Q: The target is glutaredoxin, with this sequence: MAVMQQIQAEVDRYPLVLFMKGTPQYPMCGFSSRAVQALMAAGAVTLRTVNVLEEPEIRANLPRFSNLPTFPQLFINGELIGGCDIVMELFESGELKRIVEEATQG

The starting minibinder is: SNEFEKFDESDAGYKGQLNFVAEQILKAVKDEKDREKFAKKLEKIISLVKLDKEQAEKVIQALGKAFYYVKKNDIKTADQHFDKLIKFLEAN

A: Every structure and binding outcome here is predicted by computation, and none is measured.

Q: The first candidate changes binder Lys58 to Pro and Gln61 to Tyr, both in helix 3. Lys58 grazes target Phe31 and Asp85, while Gln61 rests against Phe31 and hydrogen-bonds to the target backbone at Phe71 and Cys84. What happens?

A: It is less likely to bind, by the model, so the start remains the reference. No reliable binding arrangement emerges. Proline may disturb the helix, and tyrosine may not fit where glutamine does, but their effects cannot be separated.

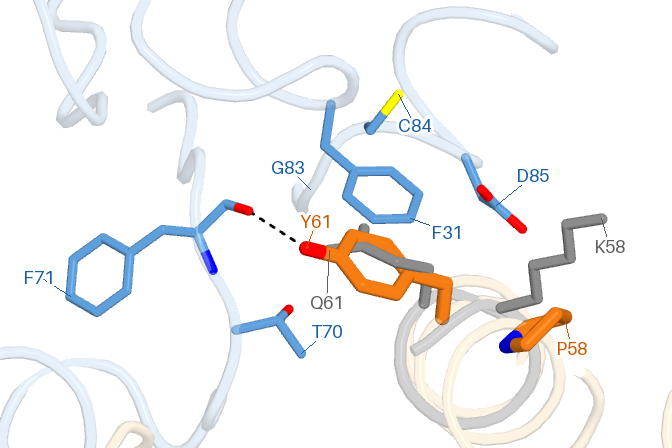
Binder Lys58 to Pro and Gln61 to Tyr, with old side chains gray, new ones orange, and target residues including Phe31, Phe71, Cys84 and Asp85 blue. These views use one predicted model apiece and draw its polar contacts as dashes; the description keeps to bonds found in a majority of the models.

Q: What about Val21 to Leu, where the binder's helix 1 meets target Pro69?

A: This candidate is predicted to bind more tightly and becomes the reference. Leu21 still touches Pro69, perhaps filling the space better. Binder Phe7 gains contact with target Pro63 and Pro69, and Gln61 hydrogen-bonds to target Thr70. Meanwhile, binder Asp8 and Phe20 lose target Arg59 and Leu68, respectively.

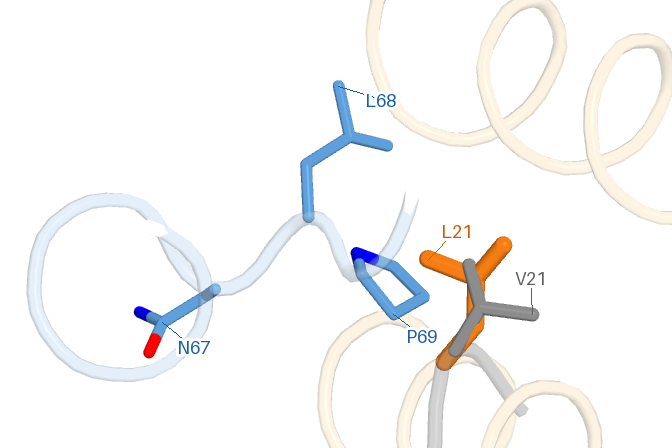
Binder Val21 to Leu, beside target Asn67, Leu68 and Pro69.

Q: Binder Lys71, in helix 3, only brushes target Leu80. How does Lys71 to Arg fare?

A: Predicted binding is tighter, and the mutation is kept. Arg71 lies against Leu80 and hydrogen-bonds to the target backbone at Leu80 and Ile81, although Gln61's bond to Thr70 drops out. Arginine's broad guanidinium group probably reaches backbone carbonyls that lysine misses.

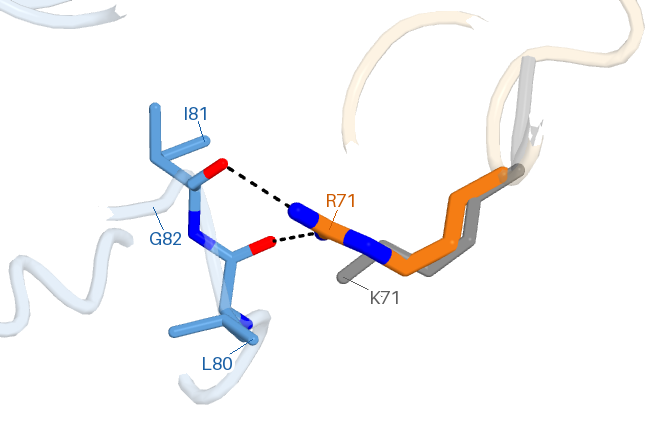
Binder Lys71 to Arg, with target Leu80, Ile81 and Gly82.

Q: In the same helix, Lys65 contacts target Asp85, Ile86 and Glu89, forming a salt bridge with the last. What does Lys65 to Ala do?

A: By the model, it makes binding more likely, giving a new reference. Ala65 gives up the salt bridge but stays against Asp85 and Ile86. Binder His81 now hydrogen-bonds to Glu89, and Gln61 touches Asp85. A small, helix-favoring residue may let this helix settle more comfortably on the target.

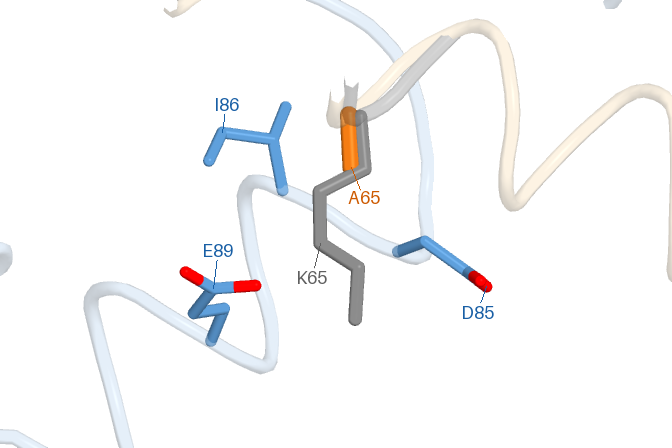
Binder Lys65 to Ala, near target Asp85, Ile86 and Glu89.

Q: Tyr69, also in binder helix 3, leans on target Ile86 and Glu89 and hydrogen-bonds to the latter. And Tyr69 to Asn?

A: That is predicted to bind far more weakly, so tyrosine stays. Asn69 makes no lasting target contact, and binder Tyr68 loses target Leu90. Asparagine seems too short to cover Ile86 or reach Glu89.

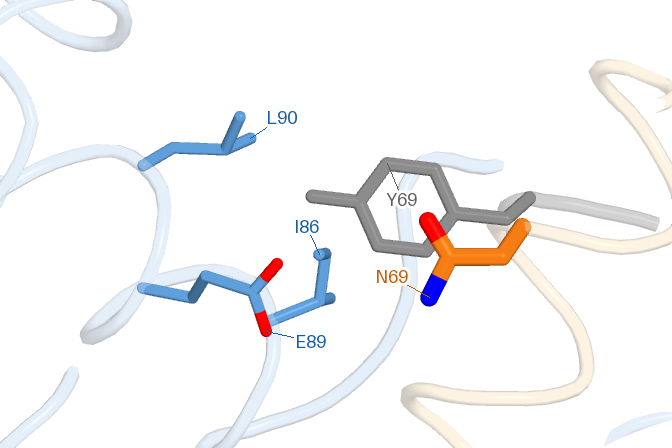
Binder Tyr69 to Asn, with target Ile86, Glu89 and Leu90.

Q: In binder helix 1, Gln17 sits against target Pro69. What comes of Gln17 to Phe?

A: The candidate is much less likely to bind, by the model, and is set aside. Phe17 touches target Asn67, Leu68 and Pro69, but the binder shifts. Despite new contacts elsewhere, its Phe20 and Leu21 leave Pro69, and Gln61 loses its bond to the backbone of target Phe71. The ring may crowd its neighbors out of place.

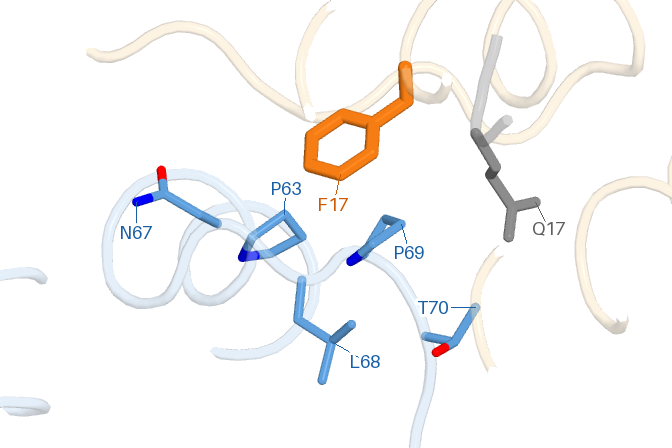
Binder Gln17 to Phe, among target Pro63, Asn67, Leu68, Pro69 and Thr70.

Q: Suppose binder helix 3 takes Phe67 to Tyr and Arg71 to Val together. Phe67 touches target Asn67, and Arg71 bonds to the backbone of target Leu80 and Ile81. What then?

A: Much weaker binding is predicted, and neither mutation is kept. Tyr67 hydrogen-bonds to Asn67 and also touches Leu80, but Val71 has no stable contact, and binder Tyr68 loses target Leu90. Losing arginine's backbone bonds is a plausible cause, though this pair alone cannot establish it.

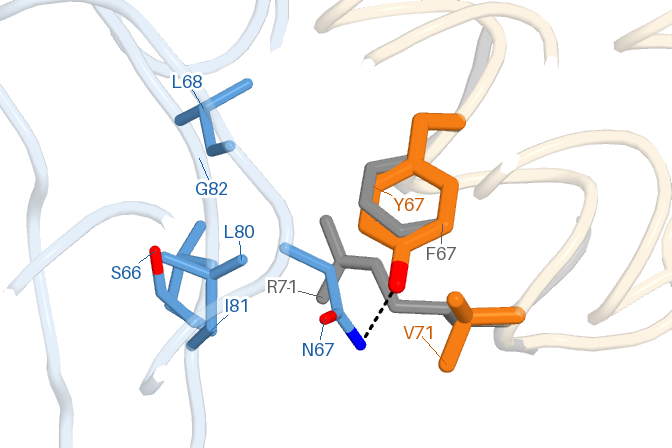
Binder Phe67 to Tyr and Arg71 to Val, near target Asn67, Leu80 and Ile81.

Q: What if Phe67 to Tyr, beside target Asn67, comes with Gln61 to Ser? In the reference, Gln61 touches target Phe31 and Asp85 and hydrogen-bonds to Thr70 and the backbone of Phe71 and Cys84.

A: By the model, this pair is far less likely to bind, and the reference stands. Ser61 contacts only Asp85, bonding to its side chain and backbone, while binder Ala62 loses its own bond there. Tyr67 simply rests on Asn67. Serine probably cannot span glutamine's network, but neither mutation is tested alone.

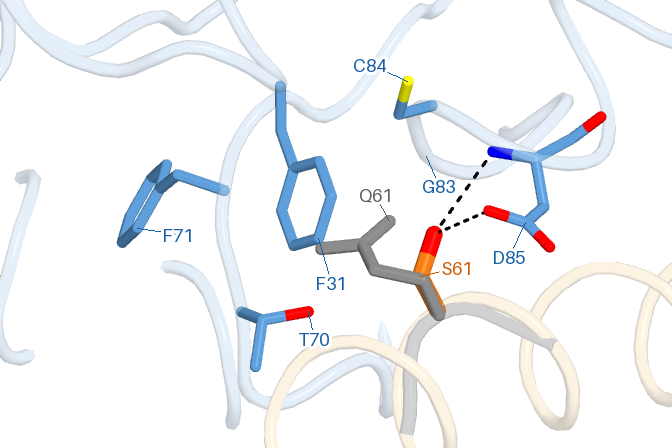
Binder Gln61 to Ser, with target Phe31, Thr70, Phe71, Cys84 and Asp85.

Q: Binder Phe20, in helix 1, contacts target Pro63, Asn67 and Pro69. Ala62, in helix 3, bonds through its backbone to target Asp85. How do Phe20 to Tyr and Ala62 to Asn fare together?

A: The candidate is predicted to bind more weakly and is dropped. Tyr20 hydrogen-bonds to the Pro63 backbone in place of packing there, and retains Asn67 and Pro69. Asn62 adds a side-chain bond to Asp85. The new bonds may not repay the cost of pulling polar groups from water, though either mutation could be responsible.

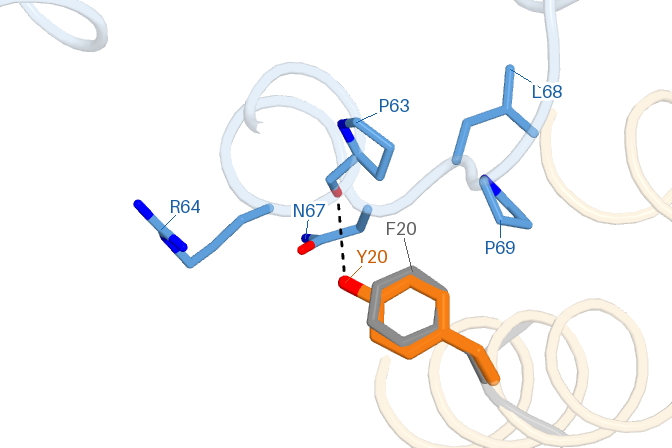
Binder Phe20 to Tyr, beside target Pro63, Asn67 and Pro69.

Q: Binder Lys58 makes only glancing contact with target Phe31 and Asp85. What about reversing its charge, Lys58 to Glu?

A: Predicted binding is about the same, so the reference keeps lysine. Glu58 skims the same residues, suggesting that charge matters little at this edge of the interface.

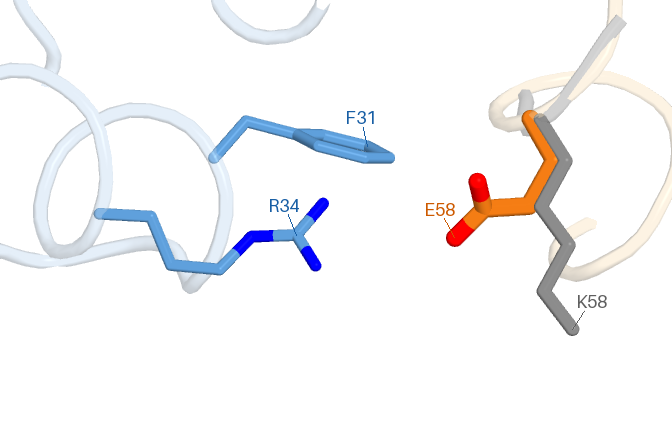
Binder Lys58 to Glu, with target Phe31 and Arg34.

Q: And Arg71 to Val alone, where the binder's arginine holds the backbone of target Leu80 and Ile81?

A: It is predicted to bind far more weakly and is not kept. Val71 makes no persistent contact, presumably because its side chain is short and cannot donate hydrogen bonds. This mutation could therefore suffice to explain the loss when paired with Phe67 to Tyr.

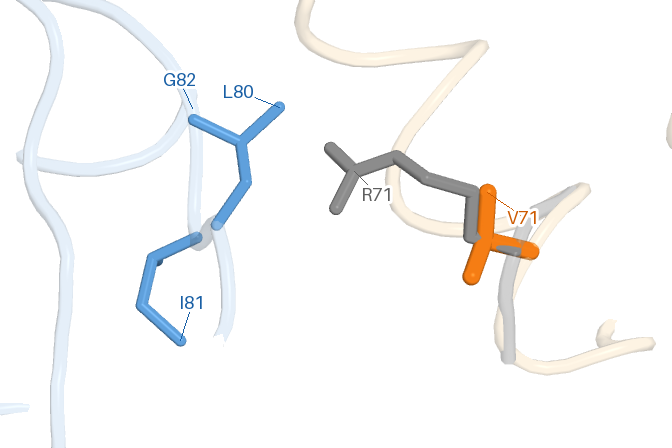
Binder Arg71 to Val, near target Leu80, Ile81 and Gly82.

Q: Tyr68, in binder helix 3, lies across target Ile81, Ile86 and Leu90. What does Tyr68 to Trp give?

A: Binding is less likely, by the model, so Tyr68 remains. Trp68 keeps both isoleucines but loses Leu90. The larger ring may match the shape of this hydrophobic patch less well.

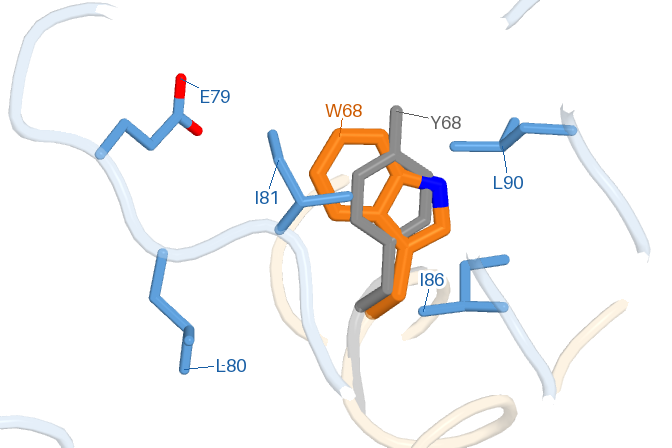
Binder Tyr68 to Trp, with target Ile81, Ile86 and Leu90.

Q: Another candidate combines Phe20 to Ser with Arg71 to Val. Phe20 covers target Pro63, Asn67 and Pro69, and Arg71 engages target Leu80 and Ile81. How does it compare?

A: The model finds it far less likely to bind, and the reference is unchanged. The binder cannot be placed with confidence. Valine is already costly alone, so serine's share is uncertain, though removing the ring may loosen another anchor.

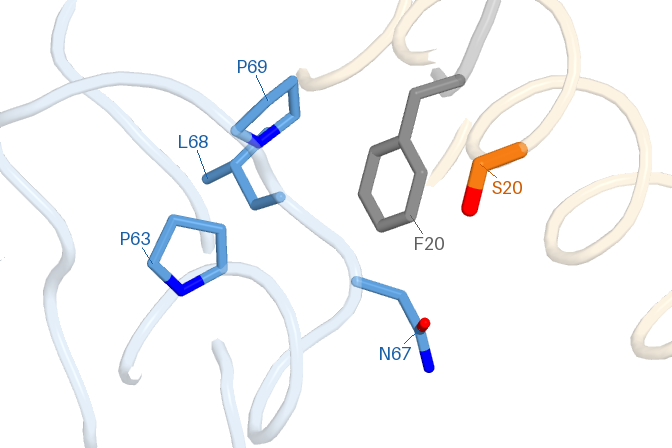
Binder Phe20 to Ser, beside target Pro63, Asn67, Leu68 and Pro69.

Q: In binder helix 1, Asp11 has no consistent target contact, and Gln24 touches target Asn67. What about Asp11 to Pro with Gln24 to Asn?

A: Tighter binding is predicted, and both enter the reference. Asn24 still touches Asn67 and adds a hydrogen bond to its backbone, while Pro11 makes no regular contact. The shorter amide may align better, and proline may steady the helix near its start, but neither can be credited separately.

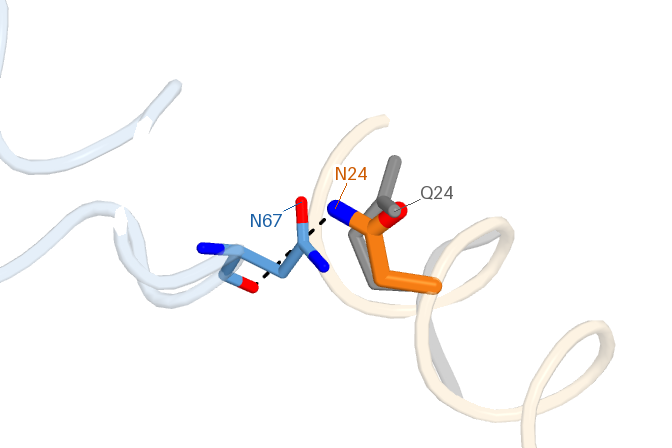
Binder Gln24 to Asn, with target Asn67.

Q: His81, in binder helix 4, hydrogen-bonds to target Glu89. What follows from His81 to Lys?

A: The candidate is about as likely to bind, by the model, so histidine stays. Lys81 forms a salt bridge with Glu89, apparently an even trade of polar interactions.

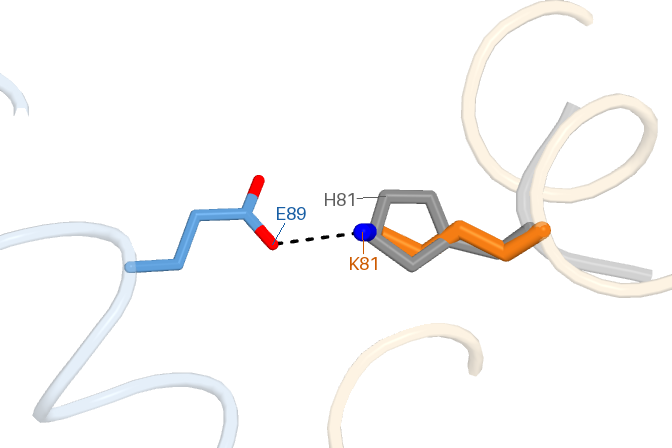
Binder His81 to Lys, beside target Glu89.

Q: How about Arg71 to Phe, replacing the binder side chain that bonds to the backbone of target Leu80 and Ile81?

A: Predicted binding is much weaker, and arginine is retained. The phenylalanine finds no stable contact, and binder Gln61 loses target Thr70 and Asp85. Together with lysine and valine, this suggests that the site needs arginine's particular reach and hydrogen bonding, beyond bulk or charge alone.

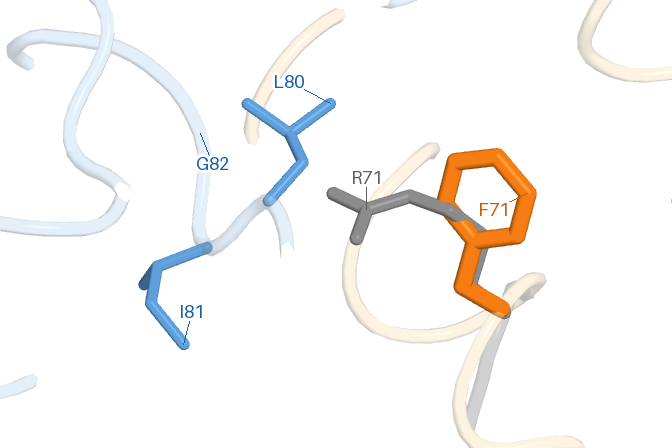
Binder Arg71 to Phe, with target Leu80, Ile81 and Gly82.

Q: Binder Ala62 uses its backbone to hydrogen-bond to target Asp85. What does Ala62 to Tyr do?

A: It leaves predicted binding essentially unchanged and is not adopted. The bond persists, as it needs no particular side chain. Binder Phe20 and His81 gain packing against target Leu68 and Glu89, respectively. Binder Gln61 loses target Thr70 and Asp85, and Tyr69 no longer nestles against Glu89. These changes may roughly cancel.

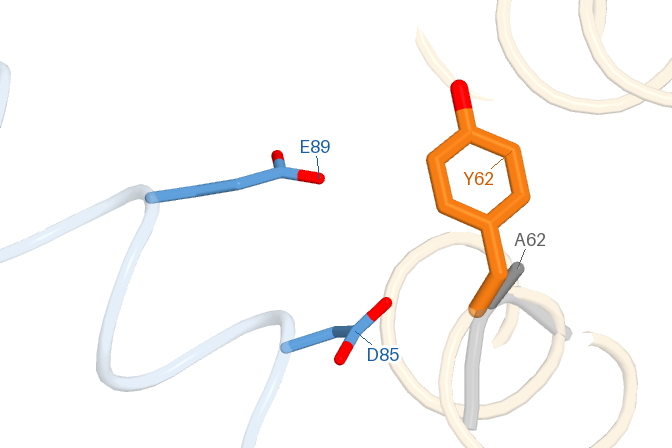
Binder Ala62 to Tyr, near target Asp85 and Glu89.

Q: Which candidate is best overall?

A: The one carrying Asp11 to Pro, Val21 to Leu, Gln24 to Asn, Lys65 to Ala and Lys71 to Arg. It is predicted to bind far more tightly than the start, with a confidently modelled interface.

Its sequence is: SNEFEKFDESPAGYKGQLNFLAENILKAVKDEKDREKFAKKLEKIISLVKLDKEQAEKVIQALGAAFYYVRKNDIKTADQHFDKLIKFLEAN

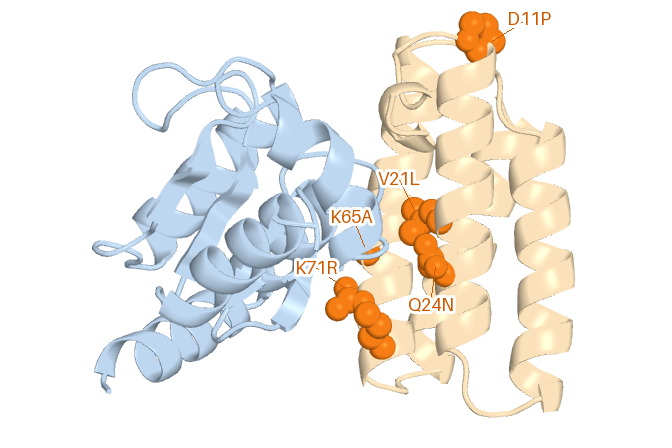
The whole final complex, with the target pale blue, the binder pale orange, and side chains that differ from the start as orange spheres.

Q: What does this target want from a binder?

A: In binder helix 1, the predictions favor nonpolar Phe20 and Leu21 against target Pro69, with Gln17 alongside. Asn24, favored in combination with Pro11, offers a short amide to the backbone of target Asn67.

In helix 3, they favor long hydrogen-bonding side chains that reach the target's backbone: Gln61 for Phe71 and Cys84, although its replacements appear only in paired mutations, and Arg71 for Leu80 and Ile81. Between them, small Ala65 suits target Asp85 and Ile86, Tyr68 covers the hydrophobic patch, and Tyr69 spans target Ile86 and Glu89.

Binder positions 58, 62 and 81 tolerate the single mutations tried. The predictions argue against losing Arg71, shortening Tyr69, enlarging Tyr68 or placing a bulky ring at position 17. They also caution that an added hydrogen bond or salt bridge does not by itself mean tighter predicted binding.